The target was the ribonuclease VapC from Verrucomicrobiales.

Target sequence: MKDLVLVDSSAWVEAGRVGGSPDIIARVEGLISSGLAAMTEPVWMELYQGIRGKREEARLEVTRSLCVWLECDAACWQEAARTARICLRSGANVPFGDVLVHACARRHGVELLEKDRHFAMIAAALRK

Starting minibinder: EEAEEEIRELFRRIEEAGEDEEEIDELMLELVYKMRSNPLSEEIIEEFYEFMRRWWLEMLRRR

The predicted pose of the binder on its target:
Amino acid sequence: MKDLVLVDSSAWVEAGRVGGSPDIIARVEGLISSGLAAMTEPVWMELYQGIRGKREEARLEVTRSLCVWLECDAACWQEAARTARICLRSGANVPFGDVLVHACARRHGVELLEKDRHFAMIAAALRK
Amino acid sequence: EEAEEEIRELFRRIEEAGEDEEEIDELMLELVYKMRSNPLSEEIIEEFYEFMRRWWLEMLRRR
């Protein structure tokens, strides 16, 4: 449907980090340049809680303005609940925030760009 | 129209701030909030995003 890519907080952090992965940096740069980077409430909250001053706040607010906003709605929460239950039963210890981001990408039908091994754990748990 | 002139004045002030990073940060926040709070023409919206995208990409390249 859309070529949008939901960018997880781990990818945003990696792109801004000194010595960050060149592949992630290039990917994020391309998504911003083309207007295909997406944001959602759980990612925003994680990024916002970590800002340390006016400079980071300004950069984050501009980032938000440049992204397509994908709502974390009731369907996303329902999907997250199901996924979290599957993860628990399989012994996968994954933070709920990552489960919610995964569910949001799945419900909106978009790719998820990330640098966090928890997403591989979620995928493995869902394969049963 | 009035909101659009205020937004263009913020663009000018950011350009005039030179290397005053604190002033630029404050002006960028004001710009974002003003854009979010007002109905705007397609022209100013496109101009805003072009400006913000360039600024963001320069920020990434300077890190």

None of these binders was made or assayed; all structures and binding effects were computed.

Round 1 introduced p.Arg53Ile/p.Met59Ile in binder helix 3, where Arg53 had rested on target Ile32 and Ser33, and Met59 on target Arg59. With both in place, predicted binding was far weaker than for the starting design, which remained the running best. No reliable complex emerged. Beta-branched isoleucine may have suited the helix poorly.

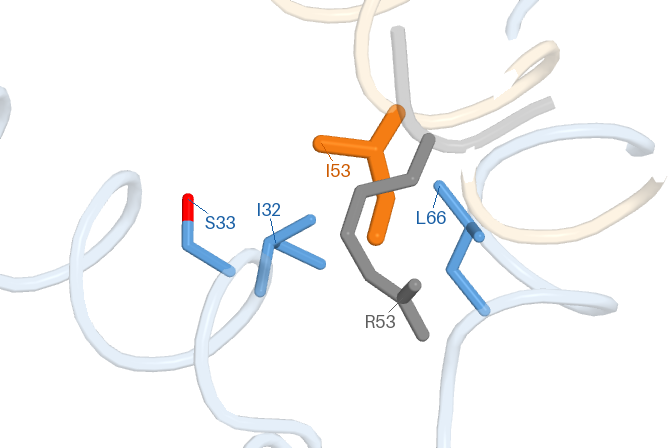
Binder p.Arg53Ile beside target Ile32, Ser33 and Leu66, with the old side chain gray, the new one orange and target residues blue. Throughout, dashed lines are the polar contacts of just the one model drawn; the text counts only contacts that most of the models share.

Round 2 tried p.Arg61Ile/p.Arg63Lys. Binder Arg61 had formed a salt bridge with target Glu29, while binder Arg63 had hydrogen-bonded to the target's Ala15 backbone and touched its Gly16 and Ile25. The binder ended up binding about as well as before in the prediction, and neither mutation was kept. Ile61 only grazed target Glu29 and Lys63 still met target Gly16, suggesting that the lost polar contacts were dispensable here.

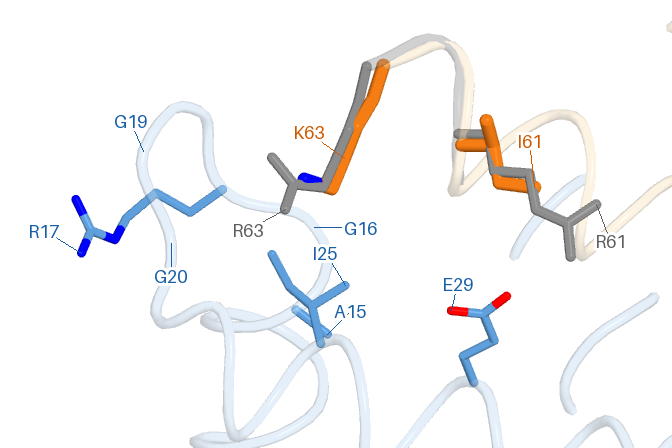
Binder p.Arg61Ile/p.Arg63Lys near target Ala15, Gly16, Ile25 and Glu29.

Round 3 made p.Glu21Leu/p.Tyr49Lys. Glu21, in binder helix 2, had been salt-bridged to target Arg55; Tyr49, in helix 3, had brushed target Ser65 and Leu66. The pair was flagged as probably tighter in the model and became the running best. Leu21 lay against target Arg55, while Lys49 stayed peripheral. Covering the arginine's aliphatic stem may have been worth more than an exposed charge pair, though neither mutation was tried alone.

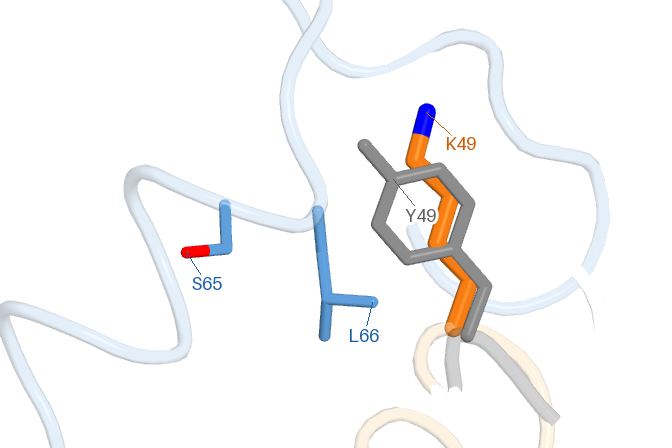
Binder p.Tyr49Lys beside target Ser65 and Leu66.

Round 4 brought p.Asp25Glu/p.Arg53Trp/p.Arg63Pro. Binder Asp25 had paired with target Arg55, binder Arg53 had hydrogen-bonded to the backbone of target Ile32, and binder Arg63 had skimmed target Val18. On evaluation, the set hurt predicted binding badly and was dropped. Without a trustworthy pose, the loss could not be traced to any one mutation.

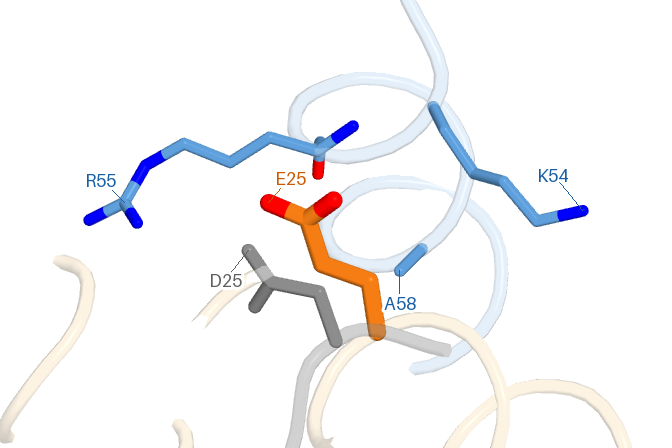
Binder p.Asp25Glu near target Lys54, Arg55 and Ala58.

Round 5 tested p.Arg53Glu/p.Trp56Phe. Binder Arg53 had lain over target Ile32 and Ser33. Binder Trp56 had nestled among target Trp12, Val28, Ile32, Val62 and Leu66, hydrogen-bonding to target Thr63. With these in place, modelled binding was far weaker than for the running best, and the binder's placement was uncertain. Phenylalanine is smaller than tryptophan and lacks its hydrogen-bond donor, which plausibly contributed.

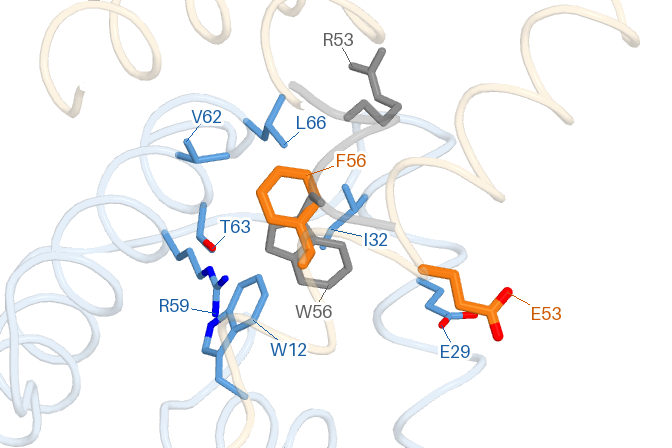
Binder p.Arg53Glu/p.Trp56Phe among target Trp12, Ile32, Val62, Thr63 and Leu66.

Round 6 combined p.Tyr33Lys/p.Trp56His/p.Leu57Tyr. On the binder, Tyr33 had hydrogen-bonded to target Glu57, Trp56 had occupied the hydrophobic patch, and Leu57 had leaned on target Glu29. The variant ended up with far worse predicted binding and was discarded. No convincing complex formed, perhaps partly because histidine was too small and polar for that patch.

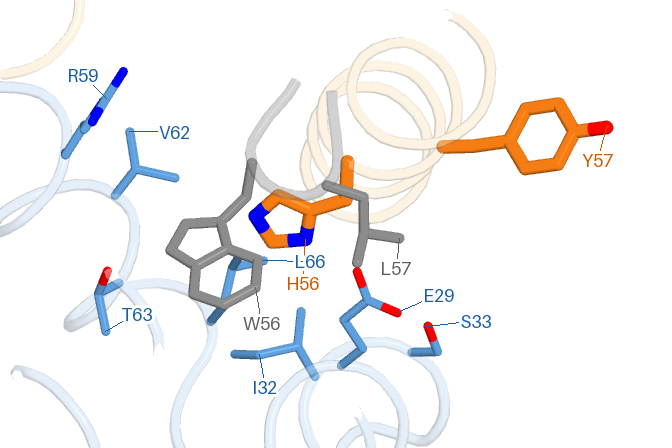
Binder p.Trp56His/p.Leu57Tyr laid onto the earlier pose, near target Glu29, Ile32, Val62 and Thr63.

Round 7 introduced p.Leu21Tyr/p.Leu57Gly, replacing leucines that had touched target Arg55 and Glu29, respectively. The prediction flagged the pair as probably looser than the running best. Neither new residue held a steady contact, and binder Trp56 lost target Trp12 while gaining target Glu29. Tyrosine may have fitted poorly, and glycine both removes packing surface and tends to loosen helices.

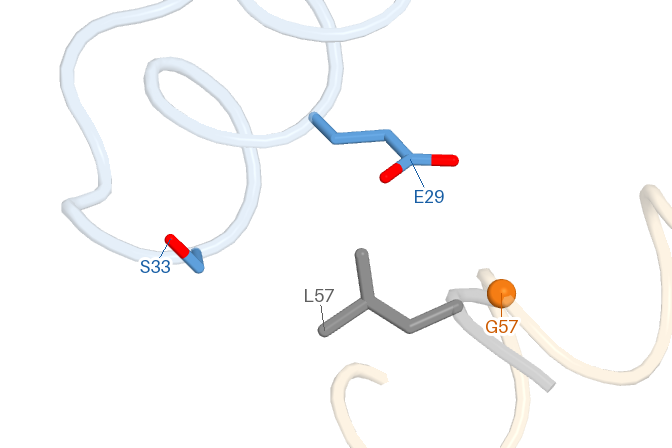
Binder p.Leu57Gly beside target Glu29 and Ser33.

Round 8 paired p.Arg53Trp/p.Leu57Tyr, at binder positions that had covered target Ile32, Ser33 and Glu29. Binding was computed for the pair, which hurt it severely and gave no dependable pose. Two large rings a helical turn apart might have crowded this edge of the interface.

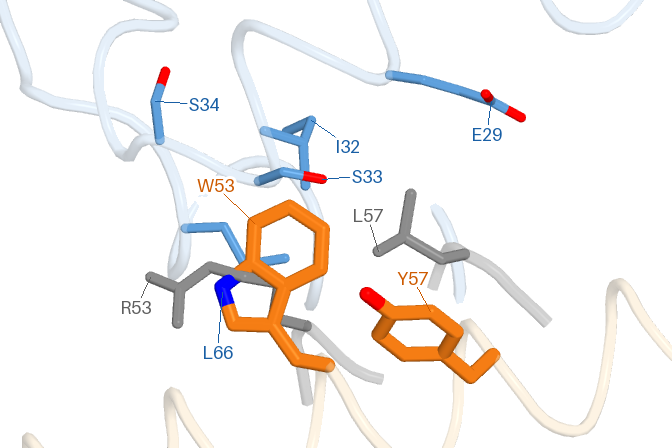
Binder p.Arg53Trp/p.Leu57Tyr laid onto the earlier pose, near target Glu29, Ile32 and Ser33.

Round 9 made p.Glu26Asp/p.Tyr33Ile in binder helix 2. Glu26 had grazed target Lys54, and Tyr33 had reached target Glu57 and Glu61. With both in place, expected binding was much weaker than for the running best. No clear bound arrangement was found. Isoleucine cannot supply tyrosine's hydrogen bond, and aspartate favors helices less than glutamate; either could have mattered.

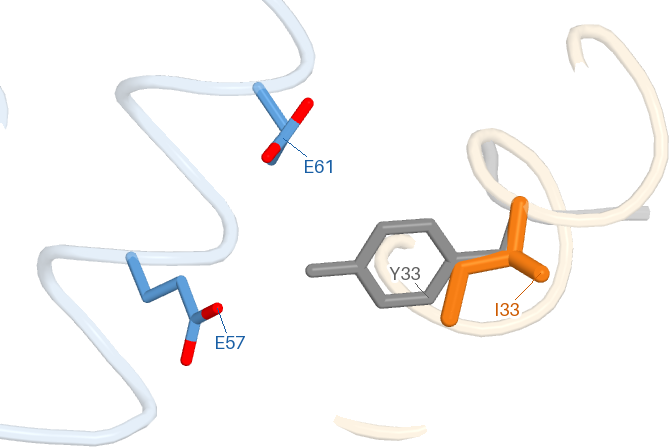
Binder p.Tyr33Ile beside target Glu57 and Glu61.

Round 10 tried p.Met28Val/p.Arg36Lys. Binder Met28 had lightly touched target Ala58 and Val62; binder Arg36 had paired with target Glu61, close to the like charge of target Arg64. The binder ended up binding worse in the model, and the pair was set aside. Lys36 kept the salt bridge, but binder Leu29 lost target Glu57 and Glu61, and binder Tyr33 lost its hydrogen bond. Despite new contacts elsewhere, helix 2 seemed less well seated.

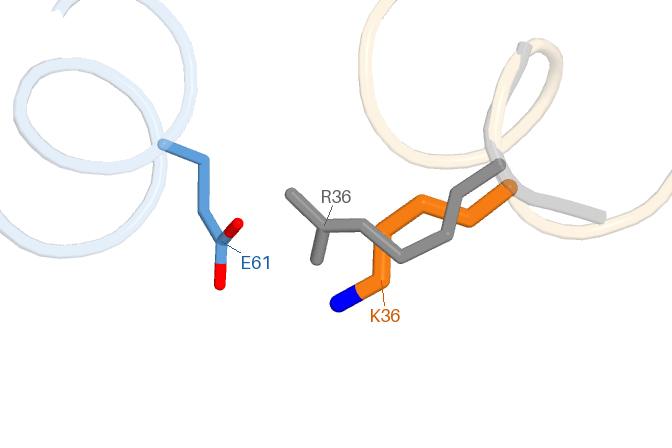
Binder p.Arg36Lys beside target Glu61, with the old binder laid onto the new pose.

Round 11 brought p.Leu21Phe/p.Lys49Val/p.Leu57Glu. The leucines had met target Arg55 and Glu29, and the lysine had skirted target Ser65 and Leu66. The set was flagged as probably far looser than the running best, with no credible pose predicted. Repulsion between binder Glu57 and target Glu29 was one possible cause.

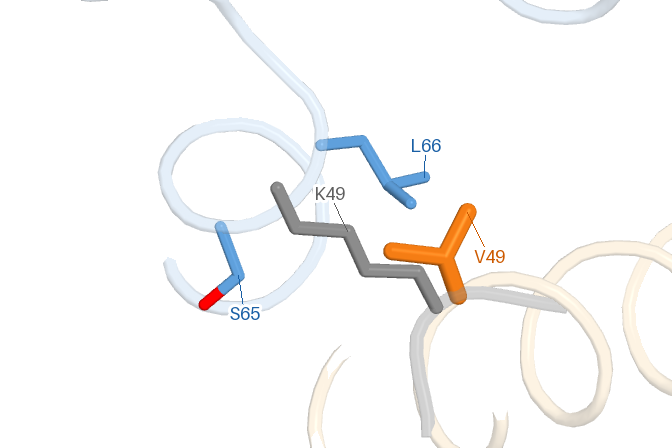
Binder p.Lys49Val laid onto the earlier pose, beside target Ser65 and Leu66.

Round 12 tested p.Leu29Tyr/p.Arg36Met/p.Met52Phe. On the binder, Leu29 had sat among target Lys54, Glu57, Ala58 and Glu61, Arg36 had bridged to target Glu61, and Met52 had touched target Val62. On evaluation, the trio greatly hurt predicted binding and left the complex unresolved. The aromatic rings may have been too bulky, and methionine could not preserve the salt bridge.

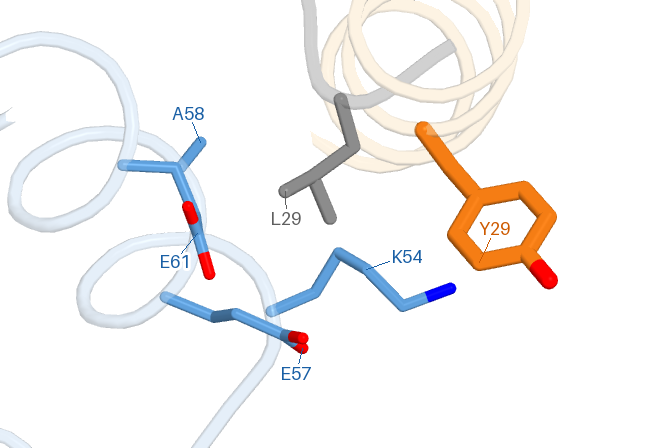
Binder p.Leu29Tyr laid onto the earlier pose, among target Lys54, Glu57, Ala58 and Glu61.

Round 13 made p.Asp25Ala/p.Leu57Phe. Binder Asp25 had been salt-bridged to target Arg55, and binder Leu57 had rested on target Glu29. With both in place, predicted binding was far stronger, and this became the running best. Ala25 tucked against target Lys54 and Arg55, while Phe57 stayed on target Glu29. Binder Trp56 gained target Glu29 and binder Met59 gained target Val62, although binder Tyr33 lost its contacts. A small nonpolar residue may have fitted the target's long side-chain stems better, while the ring offered a broader face; their shares could not be separated.

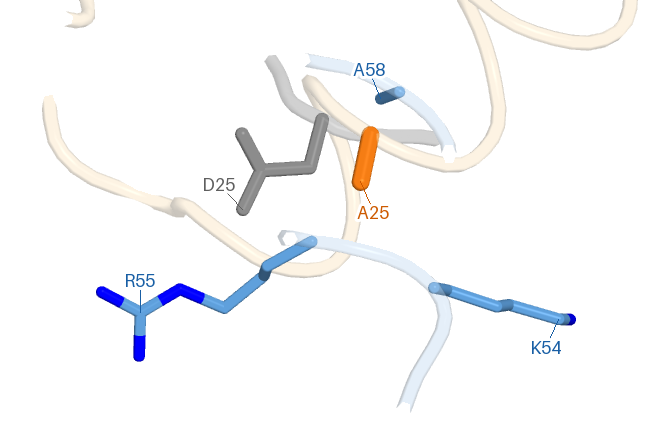
Binder p.Asp25Ala near target Lys54, Arg55 and Ala58.

Round 14 combined p.Leu40Phe/p.Met52Leu/p.Trp55Tyr. Binder Met52 had touched target Val62 and Leu66, whereas binder Trp55 and loop residue Leu40 had no stable partner. The variant ended up binding about as well as before in the model and was not adopted. Leu52 kept the same neighbors and Tyr55 reached target Val62, suggesting tolerance for similar side chains at both positions.

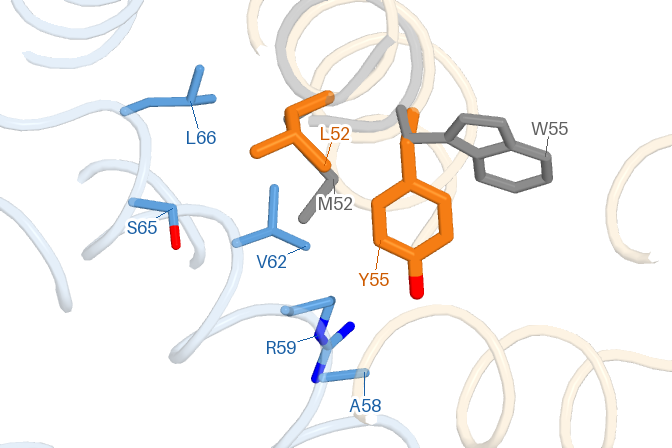
Binder p.Met52Leu/p.Trp55Tyr near target Ala58, Arg59, Val62 and Leu66.

Round 15 introduced p.Arg36Gly/p.Phe57Arg/p.Leu60Ile. On the binder, Arg36 had paired with target Glu61, Phe57 had covered target Glu29, and Leu60 had brushed target Ala15, Gly16 and Glu29. The prediction flagged the set as probably much looser than the running best and gave no reliable pose. Losing both a salt bridge and an aromatic surface could have explained it.

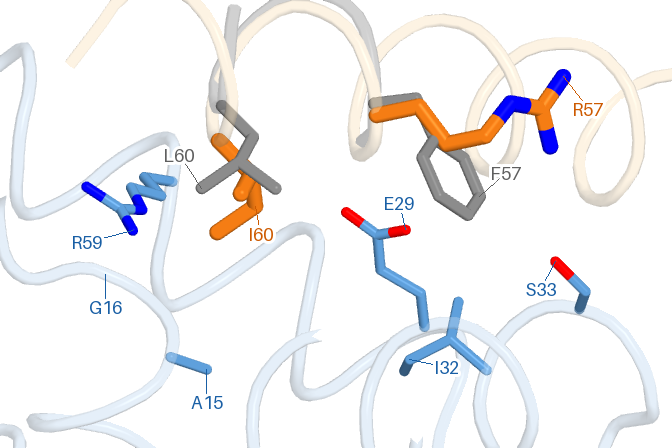
Binder p.Phe57Arg/p.Leu60Ile near target Ala15, Gly16, Glu29 and Ile32.

Round 16 tried p.Leu21Glu/p.Met59Gln. Binder Leu21 had lain on target Arg55, and binder Met59 on target Arg59 and Val62. Binding was computed for the pair, which hurt it, so the running best stood. Glu21 regained its salt bridge, and Gln59 kept only target Arg59. Reduced nonpolar packing was a likely reason, consistent with round 3.

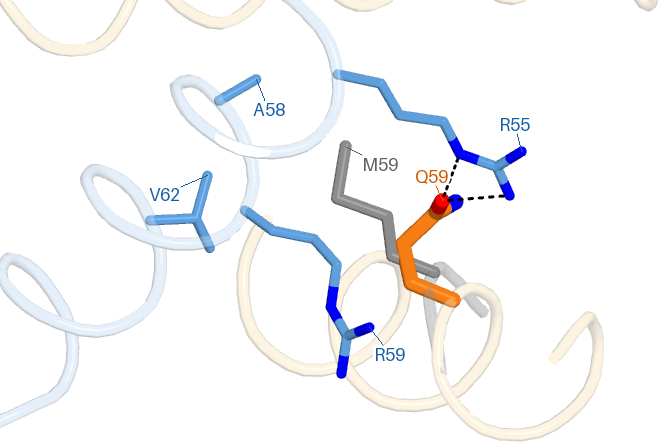
Binder p.Met59Gln near target Arg55, Arg59 and Val62.

Round 17 paired p.Phe57Asn/p.Arg63Glu. Binder Phe57 had contacted target Glu29; binder Arg63 had hydrogen-bonded to the target's Gly16 backbone and touched its Val18. With these in place, modelled binding was far weaker than for the running best, with no settled complex. Asparagine offers little packing surface and a glutamate side chain cannot donate to a backbone carbonyl, so both were suspects.

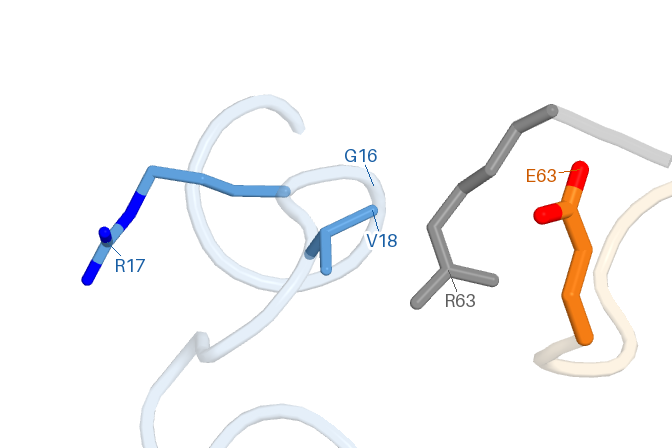
Binder p.Arg63Glu laid onto the earlier pose, beside target Gly16, Arg17 and Val18.

Round 18 tested p.Glu23Arg/p.Phe48Ile/p.Met59Glu. On the binder, Glu23 had made no lasting contact, Phe48 had touched target Ser65, and Met59 had met target Arg59 and Val62. The variant ended up with better predicted binding and became the running best. Glu59 formed salt bridges with target Arg55 and Arg59, while Arg23 and Ile48 had no steady target partners. Charge complementarity, which glutamine had not offered, was the likeliest explanation, though the mutation was not isolated.

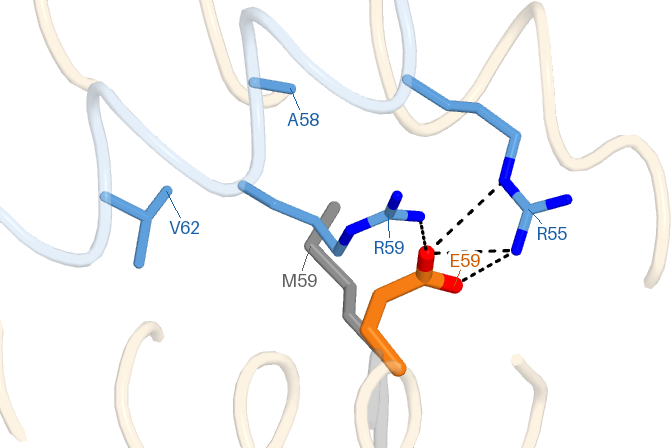
Binder p.Met59Glu near target Arg55, Arg59 and Val62.

Round 19 made p.Leu21Ser/p.Val32Ala/p.Lys49Asn. On the binder, Leu21 had rested on target Arg55, Val32 on target Glu61 and Val62, and Lys49 on target Leu66. The trio was flagged as probably far looser in the model and was dropped. Ser21 and Asn49 scarcely reached their partners, Ala32 lost target Val62, and binder Glu59 lost its bridge to target Arg59. The shorter side chains apparently left the interface underpacked.

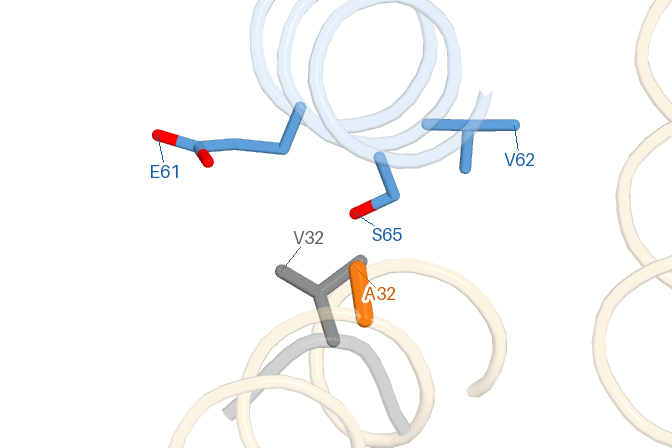
Binder p.Val32Ala near target Glu61, Val62 and Ser65.

The overall best came from round 18 and was predicted to bind far better than the start, with a confidently modelled interface. It carried p.Glu21Leu/p.Glu23Arg/p.Asp25Ala/p.Phe48Ile/p.Tyr49Lys/p.Leu57Phe/p.Met59Glu.

Final sequence: EEAEEEIRELFRRIEEAGEDLERIAELMLELVYKMRSNPLSEEIIEEIKEFMRRWWFEELRRR

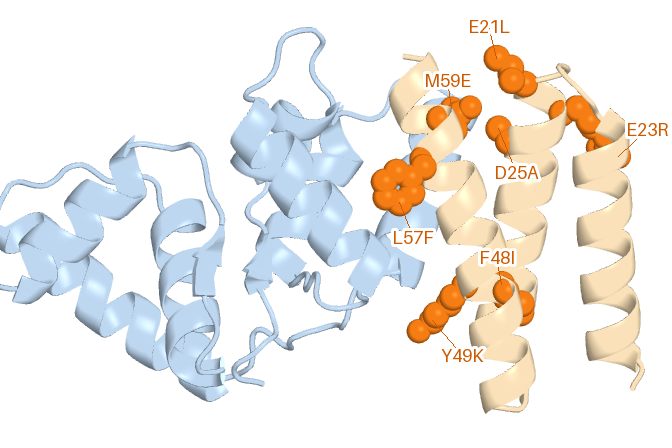
The whole final complex, with the target pale blue, the binder pale orange and side chains that differ from the start as orange spheres.

The predictions favored nonpolar packing from two binder helices, even against charged target residues. On helix 2, that meant leucine at 21 and a small alanine at 25 against target Arg55, with binder Leu29 and Val32 along the target helix from Lys54 to Val62. On helix 3, it meant tryptophan at 56, among target Val28, Ile32 and Leu66 and hydrogen-bonded to target Thr63, and phenylalanine at 57 over target Glu29 and Ile32. Methionine or leucine served at 52, and tryptophan or tyrosine at 55. The favored binder charges were Glu59 facing target Arg55 and Arg59, Arg36 facing target Glu61, and Arg53 lying over target Ile32 and Ser33.

The predictions disfavored variants that replaced binder Arg53 or Trp56, put glycine or polar side chains (including tyrosine) at 57, placed polar or aromatic residues at 21, added rings at 29 and 52, or shortened 32. Because every round changed several residues, these preferences remained inferences from combinations.